Sequence changes in a minibinder against a bacterial cyclo-ligase

The target was a bacterial 5-formyltetrahydrofolate cyclo-ligase.

Target sequence: MPTSSQDDTRKYIRKVRRDLDDEYRDRASIDIQLRLLRSNFFYASKHIACYISMPDEVDTSMVFDRAWRAGKSIYAPVVDEHRQLRFVRVLRKTRLKKSQFGLWEPVCGEEIPPKKLDVVVTPLVAINRQLHRIGMGGGYYDSTFSFLNHNRSWLRPKLIGLAFECQKVEKITPNPWDIRLYRFFSNAN

Starting binder sequence: MVPFRVFQLYYRARKQFGLNAEKVVEFLRSKGVSNDELLEIVDEFGPDDDGAPDFYDEMRELIEQ

Co-folded model of the target and the binder:
Amino acid sequence: MPTSSQDDTRKYIRKVRRDLDDEYRDRASIDIQLRLLRSNFFYASKHIACYISMPDEVDTSMVFDRAWRAGKSIYAPVVDEHRQLRFVRVLRKTRLKKSQFGLWEPVCGEEIPPKKLDVVVTPLVAINRQLHRIGMGGGYYDSTFSFLNHNRSWLRPKLIGLAFECQKVEKITPNPWDIRLYRFFSNAN
Amino acid sequence: MVPFRVFQLYYRARKQFGLNAEKVVEFLRSKGVSNDELLEIVDEFGPDDDGAPDFYDEMRELIEQ
């Protein structure tokens, strides 16, 4: 469960993010995605998980497009039981349905075990320099990737965040079960 | 249910043309989106878009004419 201070930060940052100017949001999303797409993390990966972005999130459409053009396998999260995520392969023709949580999910497709992913583009509300993140509060990524806490070095997958500058905060008090990101990209120079 | 390709094109159209139903439909048709797929957009996005009920009505009219 998130702490009270995480809830306050989550609410504040979600409002600031939601209130971003549309043109700025579009330009920043392009810049942020290009930083990921030009990285060795993306270049070297064969199996990528990536969230399907909601309008107020950093857009991920370029990540999907580039993965398809490069012949990489890309997977989208599907909510499962016990705060777990399944990762289902998506193609341009894959049909999407809106879940009961308001998230877009693939209707069907080939699944990949989380341990077999190379890179996971992980949604976040807030991030700090210590790579602690605040998510939406459900703990789905923390639960699904909890095995990374047990295997300390050179773990796959690498969890990568995408963040607007306004999502950077100075302090986050993590819960013991929270998973740290490996890295994040933002639109700061 | 909407194909991922069509989902991405719709978001692109809305970013570029906002609530201009004629331009949104024209753009989507120019990208090969079928009338059936256009109706799927209306059905999937319309119920959750509180601020734009007239837009989806206009889309449906353009599709069904």
């Amino acid at each position: 469960m998130p702490t009270s201070s995480q809830d306050d930060t989550r609410k504040y940052i979600r409002k600031v993010r939601r209130d971003l100017d549309d043109e700025y949001r579009d330009r920043a999303s392009i810049d942020i995605q290009l930083r990921l797409l030009r990285s060795n993390f993306f270049y070297a990966s064969k199996h990528i998980a990536c969230y399907i972005s909601m309008p107020d999130e950093v857009d991920t459409s370029m990540v999907f497009d580039r993965a398809w053009r490069a012949g990489k396998s890309i997977y989208a999260p599907v909510v499962d039981e016990h705060r777990q995520l399944r990762f289902v392969r998506v193609l341009r023709k894959t049909r999407l349905k809106k879940s009961q949580f308001g998230l877009w999910e693939p209707v069907c497709g080939e699944e990949i075990p989380p341990k077999k992913l190379d890179v996971v583009v992980t949604p976040l509300v807030a991030i700090n320099r210590q790579l602690h993140r605040i998510g939406m509060g459900g703990g789905y990524y923390d639960s699904t990737f909890s095995f990374l806490n047990h295997n300390r070095s050179w773990l796959r997958p690498k969890l990568i965040g995408l963040a607007f500058e306004c999502q950077k905060v100075e302090k986050i008090t993590p819960n013991p079960w929270d998973i740290r990101l490996y890295r994040f990209f933002s639109n700061a120079n | 249910m909407v194909p991922f390709r069509v989902f991405q094109l719709y978001y692109r159209a809305r970013k570029q043309f906002g609530l201009n139903a004629e331009k949104v439909v024209e753009f989507l048709r120019s990208k090969g989106v079928s009338n059936d797929e256009l109706l799927e957009i209306v059905d999937e996005f319309g119920p959750d878009d509180d601020g734009a009920p007239d837009f989806y009505d206009e889309m449906r009219e353009l599709i069904e004419q």

None of these binders was made or assayed; all structures and effects on binding are computed predictions.

Trial 1. R5K left the starting design a weaker predicted binder. At the beginning of the binder's first helix, K5 kept both the backbone hydrogen bond and the packing that R5 had with target R92. Binder M1 lost its contact with target K97, but the contacts offered no clear explanation for the decline. The starting design remained the parent.

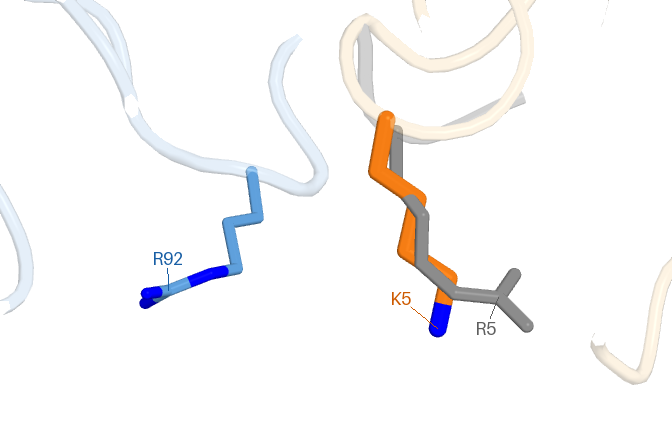
R5K beside target R92, with the old side chain in gray, the new one in orange and target residues in blue. The close-ups each come from a single predicted structure, whose polar contacts are dashed; some don't hold up in repeat predictions, and the text doesn't count them.

Trial 2. M1S and P3A together had a favorable predicted effect on binding. In the binder's N-terminal loop, S1 gave up the methionine's packing against target K97 and V107, but kept the backbone hydrogen bond to target R95 and added a second bond to that residue. A3 lay against target K93, whereas P3 had touched R95. Small residues may fit this stretch better, although the two contributions could not be separated. This variant became the parent.

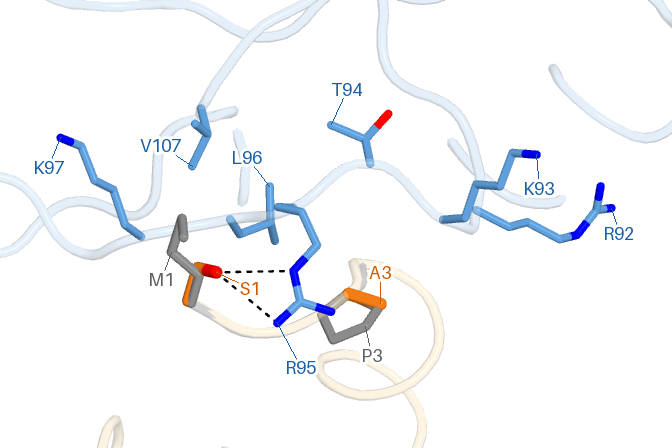
M1S and P3A with target residues R92 through K97 and V107.

Trial 3. With F4Y, the modelled interaction was severely undermined, and no reliable binding pose emerged. In the parent, F4 of the first helix sat among target I52, F64, W68, V90, R92 and L96, and its backbone hydrogen-bonded to those of R92 and T94. Tyrosine adds only a hydroxyl, which suggested that this largely hydrophobic pocket lacked the room or a polar partner for it. The change was discarded.

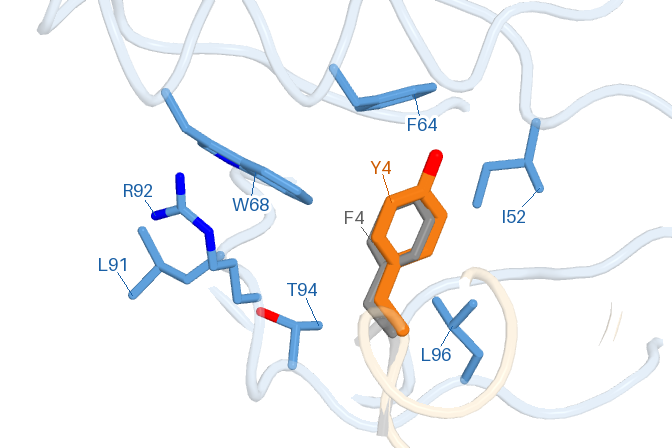
F4Y laid onto the parent's pose, among target I52, F64, W68, R92 and L96.

Trial 4. Once S1E and Q8R were in the sequence, predicted affinity was far lower. The binder could not be placed with confidence, so the new contacts were unknown. In the parent, S1 had hydrogen-bonded to target R95, and Q8, in the first helix, to target D65. Both replacements looked complementary in charge to those partners, yet that was not enough. The parent was kept.

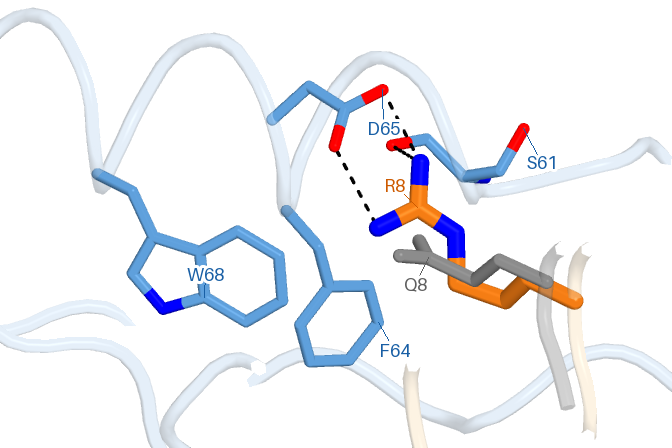
Q8R near target S61, F64, D65 and W68.

Trial 5. S1E alone amounted to a downgrade in predicted binding. E1 kept the backbone hydrogen bond to target R95, replaced the serine's other hydrogen bond with a salt bridge, and packed against target R95 and V107. An exposed salt bridge may barely repay the cost of stripping water from its charges and fixing a flexible side chain. The decline was smaller than in trial 4, implying that Q8R had added to that loss. S1 stayed.

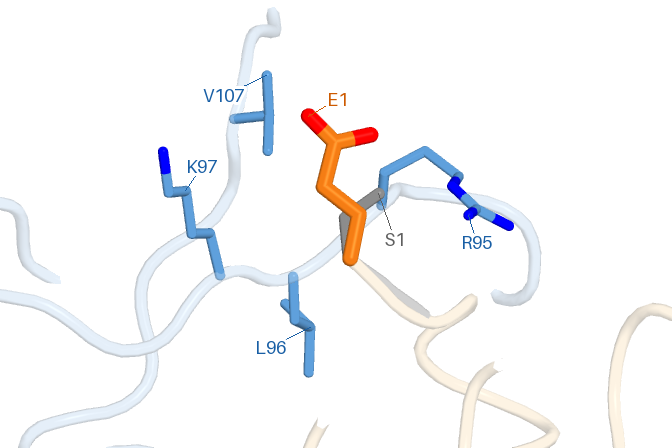
S1E with target R95, L96, K97 and V107.

Trial 6. A3E with F4Y left a much weaker predicted binder. The pose shifted, and Y4 lay against target R27 and I30, outside the pocket that F4 had filled. E3 had no stable partner in place of the alanine's contact with target K93, and binder R5 no longer packed on target R92. F4Y had been damaging by itself, so the effect of A3E remained unknown. Neither change was retained.

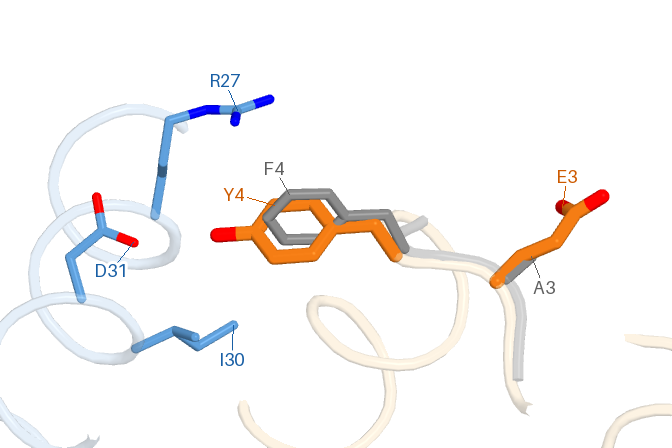
F4Y and A3E, with the parent laid onto the variant's pose and target R27, I30 and D31 drawn.

Trial 7. The predicted effect of A3S on binding was favorable. Like the alanine, S3 rested against target K93, so the contacts did not account for the gain. A small polar side chain may suit this loop position just ahead of the first helix, where serine can often stabilize the opening turn. The variant became the new parent.

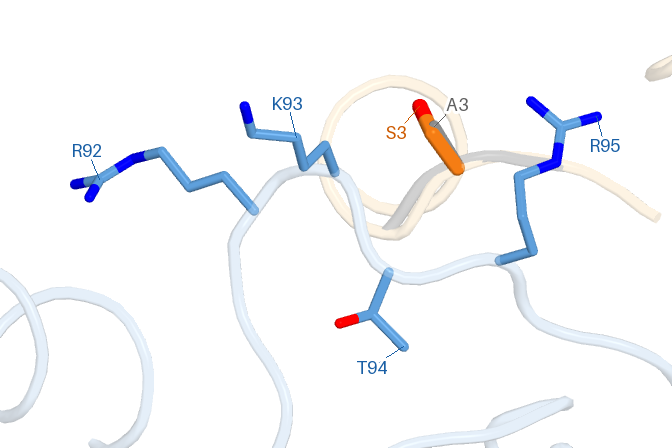
A3S beside target R92, K93, T94 and R95.

Trial 8. F4Y combined with D48A greatly undermined the predicted interaction, leaving no dependable pose. Besides altering the ring in the hydrophobic pocket, the pair removed the carboxylate through which D48, in a binder loop, had formed a salt bridge with target K98. The result resembled that of F4Y alone and therefore revealed little about the value of that bridge. The parent was unchanged.

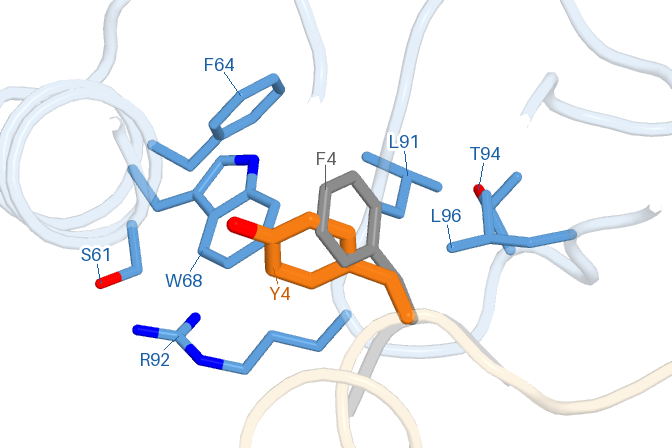
F4Y with target S61, F64, W68, R92 and L96.

Trial 9. With S3A and E44I in place, computed affinity was lower. A3 still touched target K93, and I44, in the binder's third helix, packed against target W104 as E44 had. Because S3A reversed the gain of trial 7, it could have explained the decline by itself. The more hydrophobic residue beside W104 did not make up for it, and both changes were dropped.

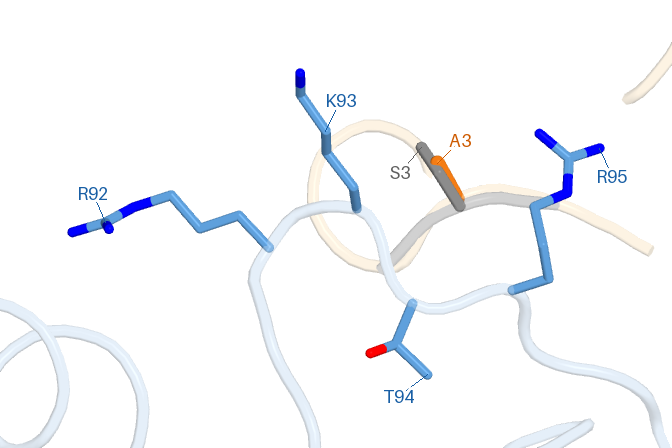
S3A next to target R92, K93, T94 and R95.

Trial 10. E40K was a major downgrade to predicted binding. E40, in the third helix, had formed a salt bridge with target R95, the same arginine that binder S1 engaged. K40 instead put a positive charge close to it. Trading attraction for repulsion was the likely cause, and because the change was made alone, it gave direct support for an acidic residue here. E40 was retained.

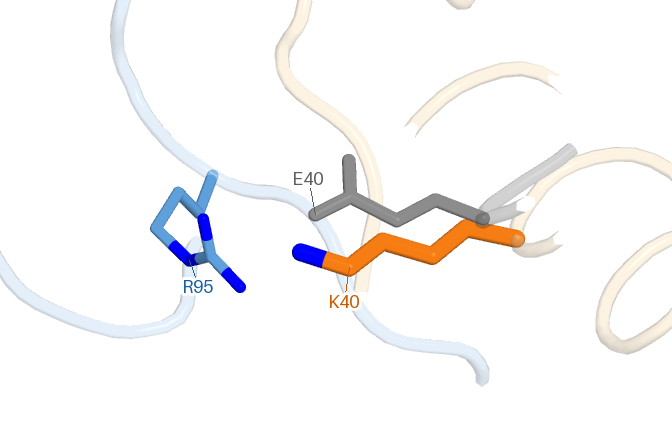
E40K and target R95.

Trial 11. F4Y with E40D left the binder far weaker in the prediction. This time Y4 occupied the pocket, touching target I52, F64, W68, V90 and L96 and keeping the backbone bond to T94, but it lost both the packing and the backbone bond with target R92. The shorter D40 preserved the salt bridge with target R95. Tyrosine was the likelier cause, given its earlier results, and it appeared to fit poorly even when seated. The parent was kept.

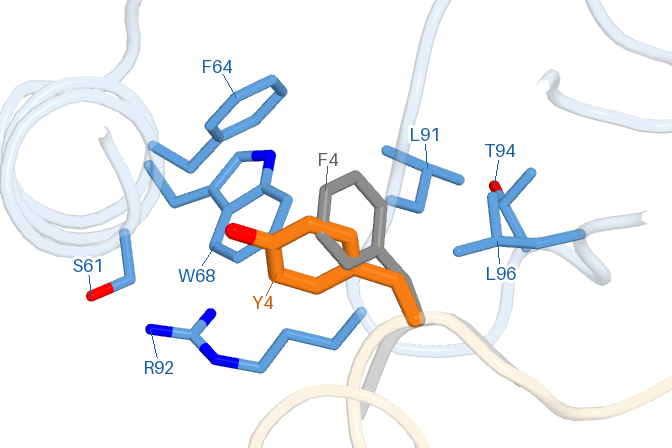
F4Y among target F64, W68, R92, T94 and L96.

Trial 12. Y11R and F27W were jointly favorable for predicted binding. In the first helix, Y11 had packed against target P55, whereas R11 hydrogen-bonded to the backbone of target S53. Nearby, binder R12 gained a salt bridge with target D65, and binder Q8 again showed its hydrogen bond to that aspartate. Binder position 27, in the second helix, had no lasting target contact with either side chain. The added polar contacts offered a plausible explanation, but an indirect effect of W27 could not be excluded. Both changes were carried into the new parent.

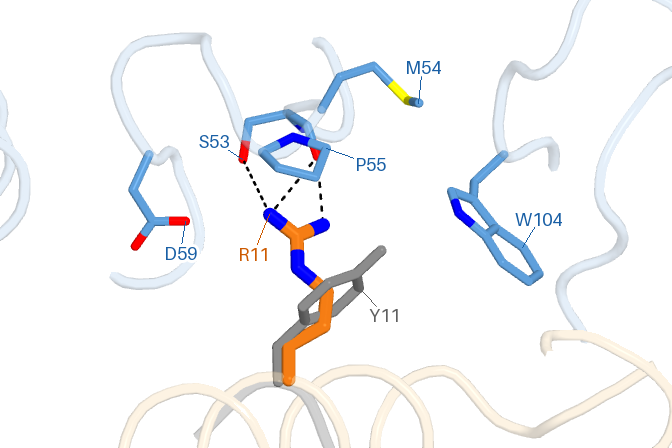
Y11R with target S53, M54, P55, D59 and W104.

Trial 13. Q8V and R12K undermined the modelled interaction. V8 packed against target S61 but could not replace the glutamine's hydrogen bond to target D65. K12, although still positive, did not sustain the arginine's salt bridge with D65, perhaps because of its shorter reach. Binder F4 also lost its backbone bond to target R92. The loss could not be assigned to either change alone, and neither was adopted.

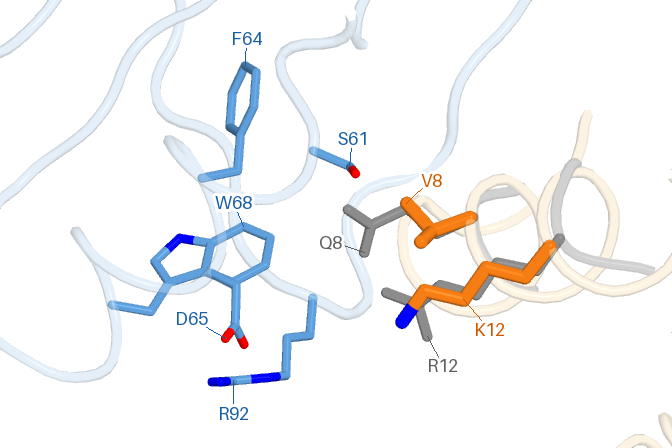
Q8V and R12K near target S61, F64, D65, W68 and R92.

Trial 14. Once F7L and E40A were introduced, expected affinity was lower. In the first helix, L7 still touched target L96 and W104 but did not reach I52 as the phenylalanine had, while A40 gave up the salt bridge with target R95. Binder S1 also lost a hydrogen bond to R95, and binder F4 lost its contacts with target R92. New packing of binder V2 on target W104 and binder Q8 on target S61 apparently did not compensate. Either change could have been responsible, and the parent stood.

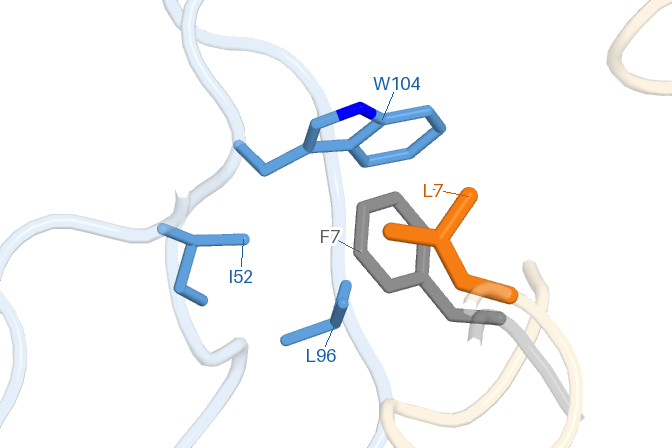
F7L with target I52, L96 and W104.

Trial 15. R5K with D50R was roughly neutral for predicted binding. K5 again reproduced the arginine's contacts with target R92, and binder loop position 50 had no consistent target contact before or after. The penalty seen for R5K in trial 1 either depended on the earlier sequence or was offset by D50R; the contacts did not distinguish these possibilities. The parent was not replaced.

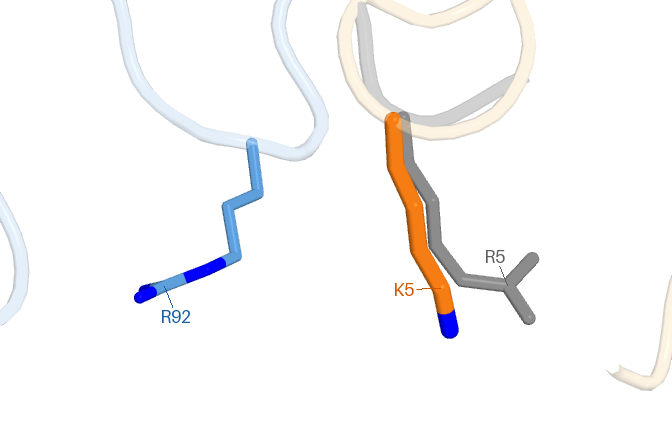
R5K beside target R92.

Trial 16. Q65A left a predicted binder about as good as the parent. This C-terminal binder residue did not steadily engage the target as either glutamine or alanine. The hydrogen bond from binder Q8 to target D65 disappeared without evident cost, suggesting that it was a marginal contact. The change was not carried forward.

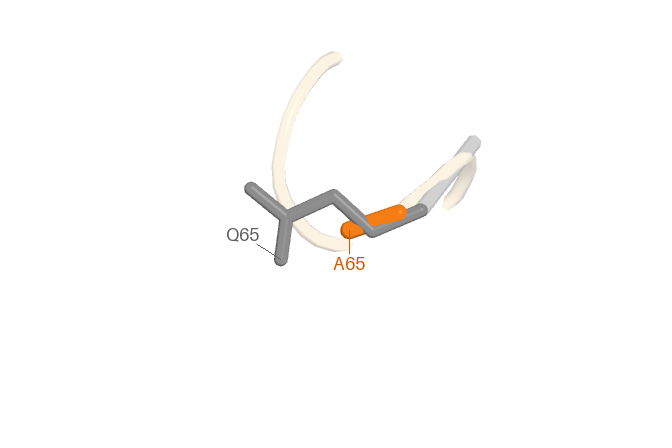
Q65A in the binder, with no target residue close enough to be drawn.

Trial 17. The predicted effect of F4R with E44D was strongly unfavorable, and no trustworthy pose was obtained. F4R substituted a charged side chain for the ring in the target's hydrophobic pocket, and E44D shortened a residue that had packed against target W104. The cost of burying a charge made F4R the more probable cause, although it was not tried alone. Both changes were rejected.

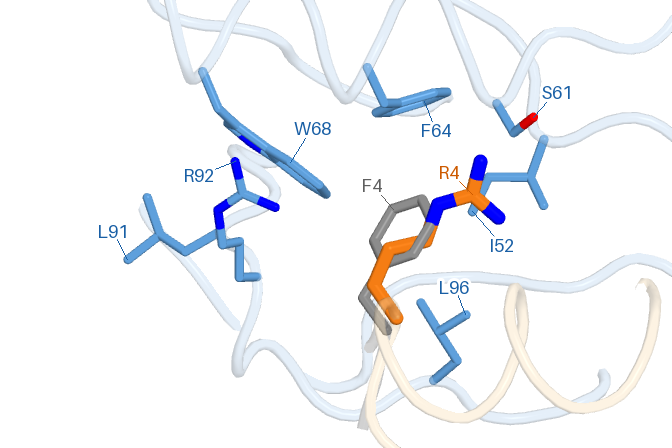
F4R with target I52, F64, W68, R92 and L96.

The best design overall came from trial 12 and carried M1S, P3S, Y11R and F27W relative to the start. It was predicted to bind far better than the starting design, with a confidently modelled interface.

Final binder sequence: SVSFRVFQLYRRARKQFGLNAEKVVEWLRSKGVSNDELLEIVDEFGPDDDGAPDFYDEMRELIEQ

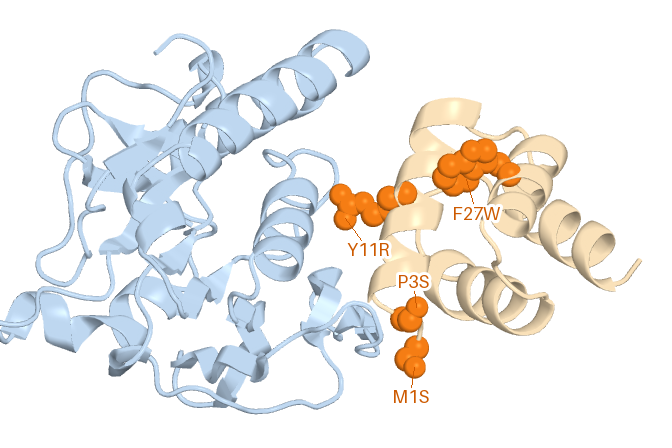
The final complex, with the target in pale blue, the binder in pale orange and side chains that differ from the start as orange spheres.

Above all, the predictions favored phenylalanine at binder position 4, in the pocket lined by target I52, F64, W68, V90 and L96. Every variant with tyrosine or arginine there fared far worse. Binder F7 extended this hydrophobic contact to target W104, on which binder E44 and F45 also packed. Backbone hydrogen bonds from binder V2, F4 and R5 to target R92, T94 and L96 held the N-terminal segment, where serine was preferred at positions 1 and 3.

Around this core, the predictions favored an acid at binder position 40 facing target R95, arginine at 11 reaching the target S53 backbone, and Q8 and R12 facing target D65, although the last three were changed only in pairs. The best design also kept salt bridges from binder K15 to target D26 and binder D48 to target K98, whose separate value was not established. The predictions argued against a hydroxyl or charge in the pocket, a positive residue at binder position 40, and glutamate at position 1, even though it added a salt bridge.